# Fitting a Helical Minibinder to a Mor Domain Protein

A methionine lies amid the nonpolar side chains of this binding site, with a stretch of charged residues farther along. The target is a Mor transcription activator domain-containing protein from Gammaproteobacteria, and the binder is an 86-residue minibinder of three helices.

Target sequence: MVIEIIAIIGLNSTMKLIKSFGGTTFPIGKGIRFLGGPNAKRLRTILSDAEIKELSIYFAGVPLYLPRCDRVLREIRNRVFLKEYHAMRQAGASSLKCMRELPPKYGVTDRYGWDLLKKHRELVKSTGSVK

Starting binder: SEAARLGYQILLLGFEIVMVQESIRRVSSSEEVARIFDEINRELQELFRVLAAQPPSLKTMRQAIEVLKKHLKRLERVLAEVRAAQ

All structures and binding outcomes here are computational estimates, and none has been measured.

At the start, the binder's first helix gathers Phe15, Val18 and Met19 around that methionine, target Met15. Its second helix meets the target's N-terminal residues, and its third reaches target Lys83. Each mutant is made from, and compared with, the best design so far, called the reference.

## 1. F15Y

Binder Phe15, in helix 1, rests against target Leu11, Thr14, Met15 and Ile18. In the prediction, the F15Y mutant looks like a large step backward. The tyrosine keeps target Met15 but trades the other partners for Val72, Leu73 and Ile76. This largely nonpolar patch probably suits the shape of phenylalanine and accommodates a hydroxyl poorly. Phe15 stays.

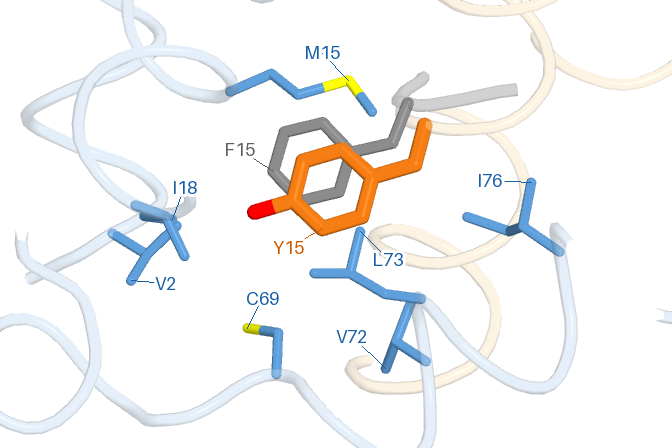
F15Y, with the old side chain gray, the new one orange and target residues blue, including Met15, Ile18, Val72, Leu73 and Ile76. Dashes in these pictures mark polar contacts in a single prediction; the text follows the consensus of the predictions, so the two can differ.

## 2. R49M

Binder Arg49, in helix 2, only grazes target Ala7. Relative to the reference, R49M is predicted to be neutral for binding. Methionine makes the same glancing contact, suggesting that charge matters little at this edge. The replacement is not kept.

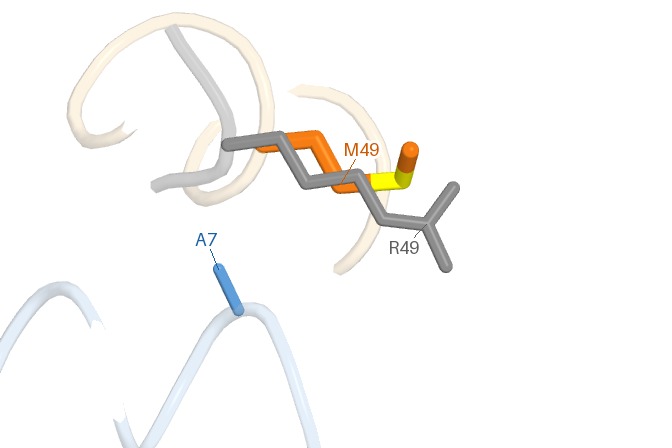
R49M beside target Ala7.

## 3. L44E

Binder Leu44, in helix 2, lightly brushes target Leu11. Once L44E is introduced, the design becomes a tighter binder in the model. Glutamate also scarcely reaches that leucine, so local contacts do not explain the gain. Elsewhere, binder Phe48 picks up target Ile3 and binder Arg83 forms a salt bridge with target Glu84, which may indicate an indirect effect. This mutant becomes the reference.

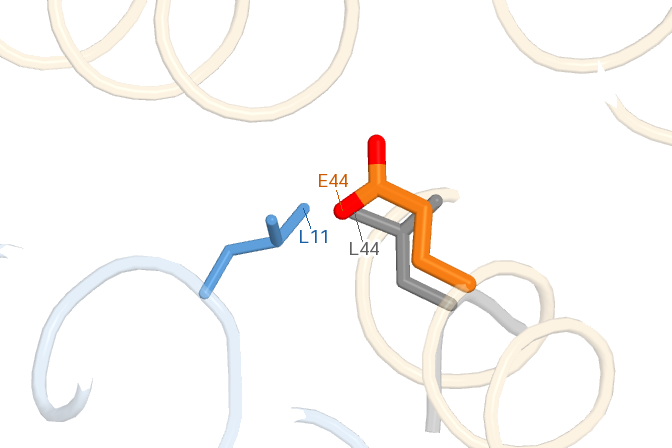
L44E beside target Leu11.

## 4. V50P

Binder Val50, in helix 2, has no lasting contact with the target. After V50P, the design is expected to bind more loosely. Proline finds no partner either, but helix 1 contacts rearrange, with binder Phe15 losing target Leu11 and gaining Val72. Proline lacks a backbone amide hydrogen and plausibly distorts helix 2, disturbing its neighbor. Val50 stays.

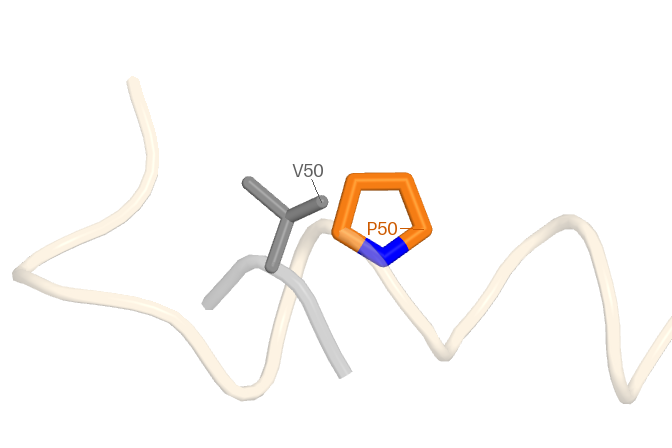
V50P, with no target residue near enough to draw.

## 5. Q45M

Binder Gln45, in helix 2, hydrogen-bonds to the backbone of target Ala7. In the Q45M variant, predicted recognition of the target is about equal to that of the reference. Methionine gives up the bond and skims target Ile6 through Gly10. Either the bond is worth little, or these light contacts offset its loss. The reference is unchanged.

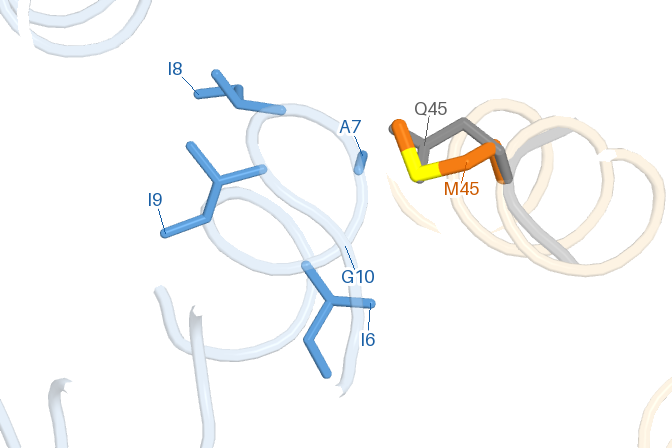
Q45M alongside target Ile6, Ala7, Ile8, Ile9 and Gly10.

## 6. A52V

Binder Ala52, in helix 2, sits against target Ile3 and Glu4. The modelled A52V mutant looks like a major setback. Valine keeps both and adds target Ala7, while binder Tyr8 loses target Val72 and binder Phe15 loses target Ile76. The branched side chain may act as a wedge where the helices approach closely. Ala52 stays.

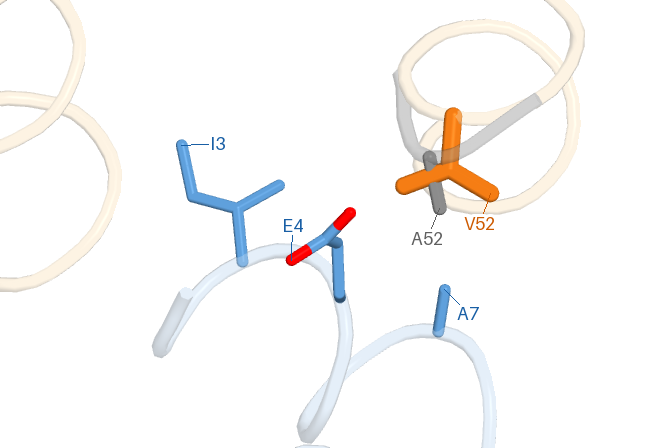
A52V near target Ile3, Glu4 and Ala7, with the old binder superimposed on the new pose.

## 7. E76K

Binder Glu76, in helix 3, forms a salt bridge with target Lys83. E76K is predicted to be strongly detrimental to binding. The new lysine holds no steady contact, and helix 1 loses interactions too, including that of binder Phe15 with target Leu11. Exchanging an attractive pair for like charges is the likely cause. Glu76 stays.

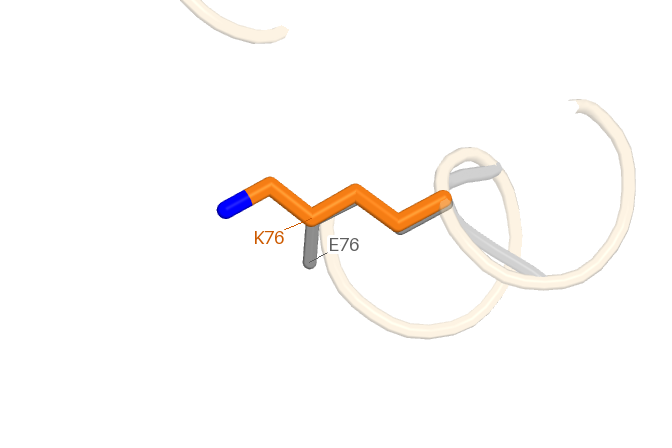
E76K, with the old binder superimposed on the new pose and no target residue near enough to draw.

## 8. G7L

Binder Gly7, in helix 1, makes no consistent contact with the target. Once G7L is introduced, computed binding becomes tighter. Leucine reaches target Ile3. Farther along, binder Val20 meets target Val80 and binder Ser23 hydrogen-bonds to target Tyr106, although binder Tyr8 loses its bond to target Glu75. Leucine probably helps by covering nonpolar surface and by favoring a helix more than glycine does. The reference is now L44E+G7L.

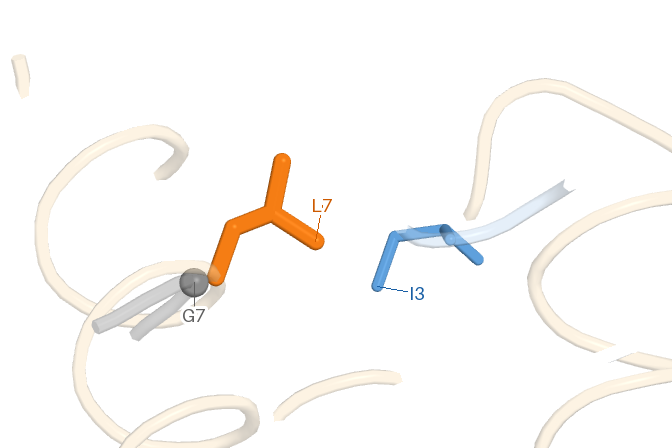
G7L beside target Ile3.

## 9. R26K

Binder Arg26, in helix 1, lies against target Lys105 despite their like charges. After R26K, the design is predicted to bind more loosely. Lysine does not hold that contact, and the nearby interactions with target Val80 and Tyr106, made by binder Val20 and Ser23, disappear. Since charge is conserved, arginine's reach and flat guanidinium group may be what matters. Arg26 stays.

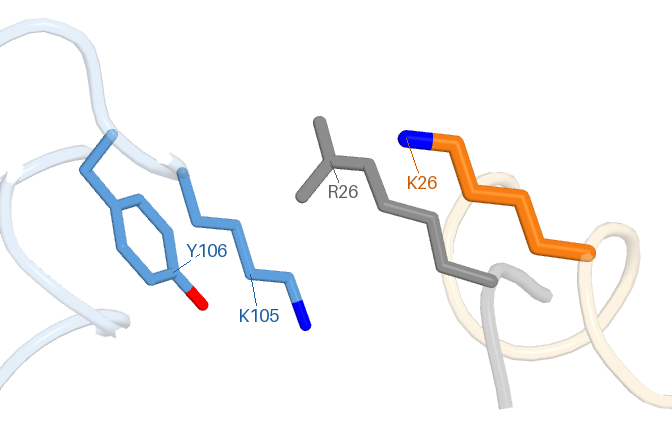
R26K with target Lys105 and Tyr106.

## 10. F15L

In the current reference, binder Phe15 touches target Leu11, Met15, Ile18 and Ile76. In the F15L variant, computed recognition is far poorer. Leucine retains only target Met15 and Ile76. Taken with the tyrosine result, this suggests a need for a ring both broad enough to span the patch and wholly nonpolar. Phe15 stays.

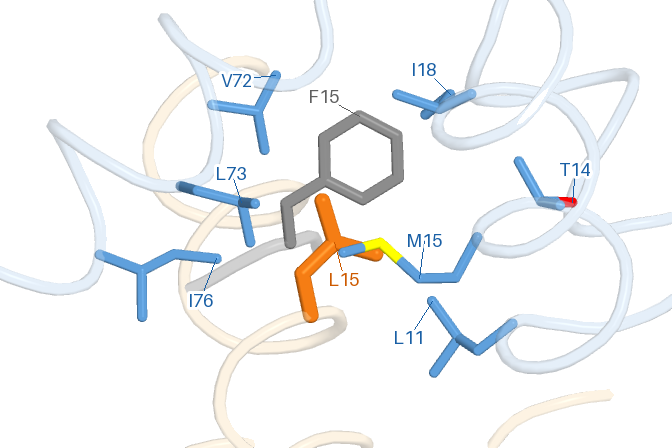
F15L among target residues including Leu11, Met15, Ile18 and Ile76.

## 11. V18E

Binder Val18, in helix 1, nestles against target Leu11, Asn12 and Met15. As modelled, the V18E mutant looks like a large step backward. Glutamate forms a salt bridge with target Lys19, but it leaves target Leu11 and the binder shifts position. The new charge pair apparently cannot repay the loss of a compact nonpolar fit. Val18 stays.

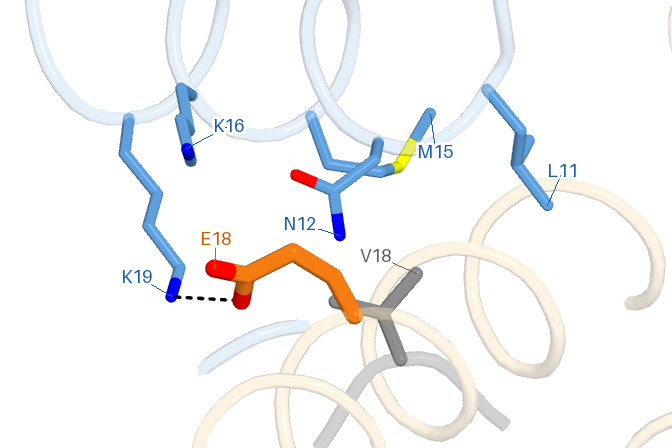
V18E with target Leu11, Asn12, Met15, Lys16 and Lys19.

## 12. L12Y

Binder Leu12, in helix 1, contacts target Val72 and Ile76. Relative to the reference, L12Y is predicted to benefit binding. Tyrosine keeps both partners and extends to target Arg79, while binder Phe15 gains target Leu73 and helix 3 sheds some packing. The larger ring with its polar tip seems to suit this border between nonpolar and charged surface. The reference becomes L44E+G7L+L12Y.

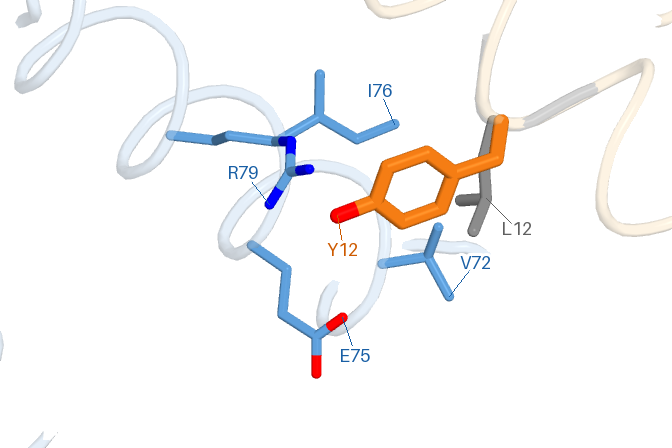
L12Y with target Val72, Glu75, Ile76 and Arg79.

## 13. V18L

Binder Val18 still adjoins target Leu11, Asn12 and Met15. Once V18L is introduced, the design becomes a weaker binder in the prediction. Leucine contacts target Met15 and Lys16, and the binder moves, losing its Leu7 contact with target Ile3. Both glutamate and leucine are longer than valine and both displace the binder, so size appears to matter alongside polarity. Val18 stays.

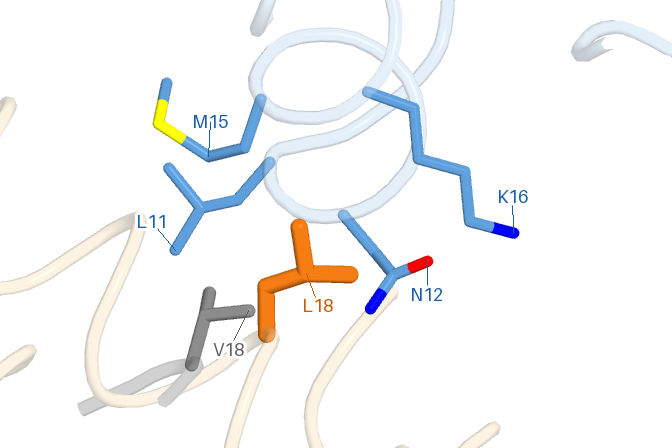
V18L with target Leu11, Asn12, Met15 and Lys16.

## 14. F48L

Binder Phe48, in helix 2, covers target Ile3, Ile6, Ala7 and Leu11. After F48L, the design is expected to bind much more loosely. Leucine reaches only target Ile6, the pose changes, and binder Glu16 loses its salt bridge to target Lys83. The broad ring probably anchors the binder's orientation. Phe48 stays.

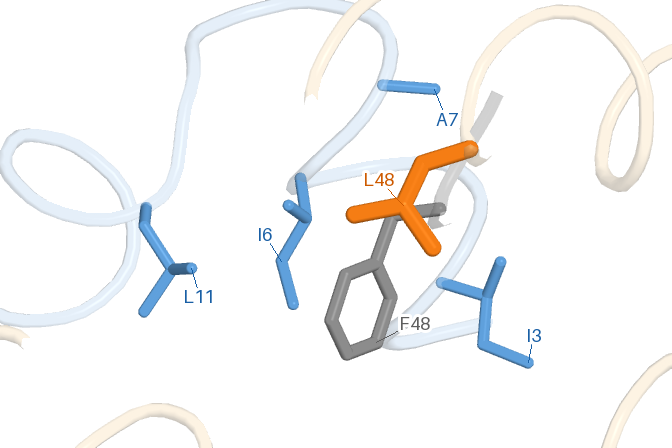
F48L with target Ile3, Ile6, Ala7 and Leu11.

## 15. L79F

Binder Leu79, in helix 3, leans on target Lys83 and Glu84. In the L79F variant, modelled recognition roughly matches the reference. Phenylalanine touches only target Glu84, with small exchanges of packing elsewhere. This charged surface seems to offer a ring no advantage. The replacement is not kept.

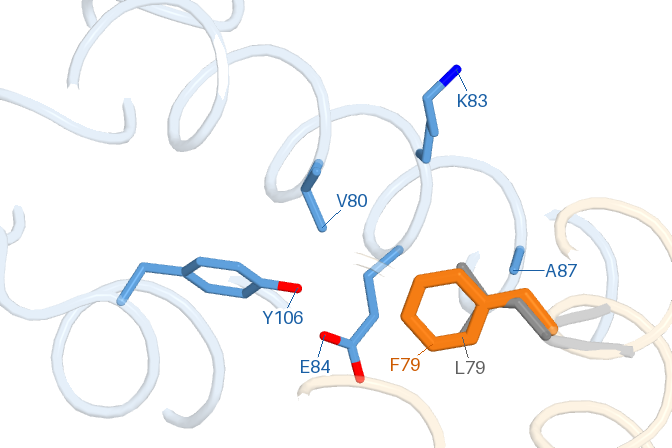
L79F with target Val80, Lys83, Glu84, Ala87 and Tyr106.

## 16. F48R

Binder Phe48 again starts against target Ile3, Ile6, Ala7 and Leu11. The F48R mutant looks like a severe loss in predicted binding. Arginine lies along target Ala7, Ile9 and Gly10 and hydrogen-bonds to the Ile8 backbone. The binder shifts, and its Phe15 and Val18 both leave target Leu11. Like leucine, arginine apparently cannot supply the broad nonpolar face this patch favors. Phe48 stays.

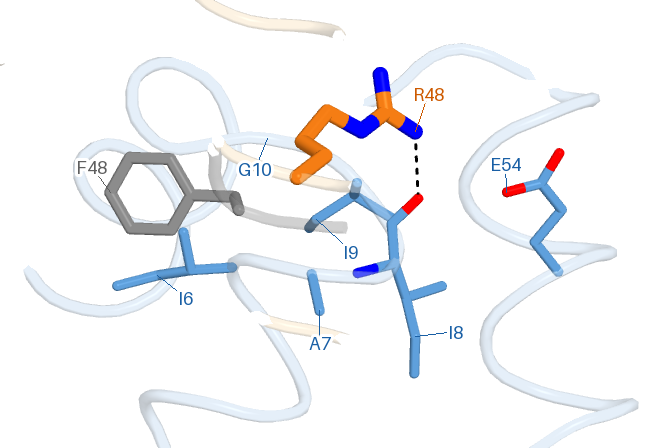
F48R near target Ile6 through Gly10 and Glu54, with the old binder superimposed on the new pose.

## What the target favors

The best design is L44E+G7L+L12Y. It is predicted to bind far better than the starting design, and its interface is modelled with confidence.

Final binder: SEAARLLYQILYLGFEIVMVQESIRRVSSSEEVARIFDEINREEQELFRVLAAQPPSLKTMRQAIEVLKKHLKRLERVLAEVRAAQ

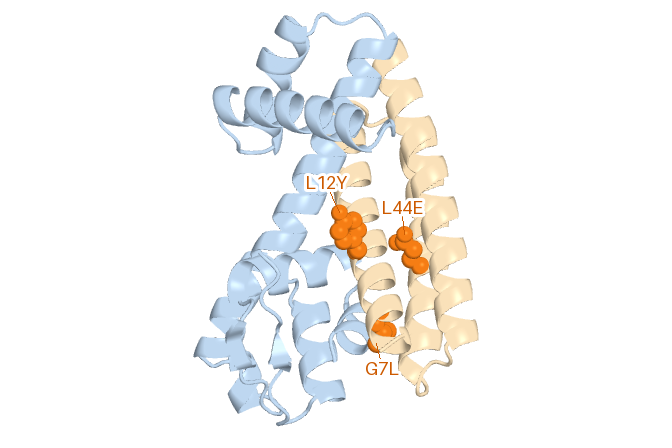
The final complex, with the target pale blue, the binder pale orange and side chains that differ from the start as orange spheres.

The predictions favor a closely fitted nonpolar core: phenylalanine at binder positions 15 and 48, compact valine at 18 and small alanine at 52. Together these cover the target's surface around Ile3, Leu11 and Met15. On the charged side, binder Glu16 pairs with target Arg79 and Lys83, and binder Glu76 with Lys83, although only Glu76 is tested by replacement. Arginine is preferred to lysine at binder position 26.

The predicted gains lie around that core: binder Leu7 reaches target Ile3, binder Tyr12 extends to target Arg79, and binder Glu44 helps without a clear direct contact. The replacements tried at binder positions 45, 49 and 79 make little difference. The predictions argue against shrinking either core phenylalanine or making it more polar, enlarging binder residues 18 or 52, placing a positive charge at position 76 opposite target Lys83, and putting proline within helix 2.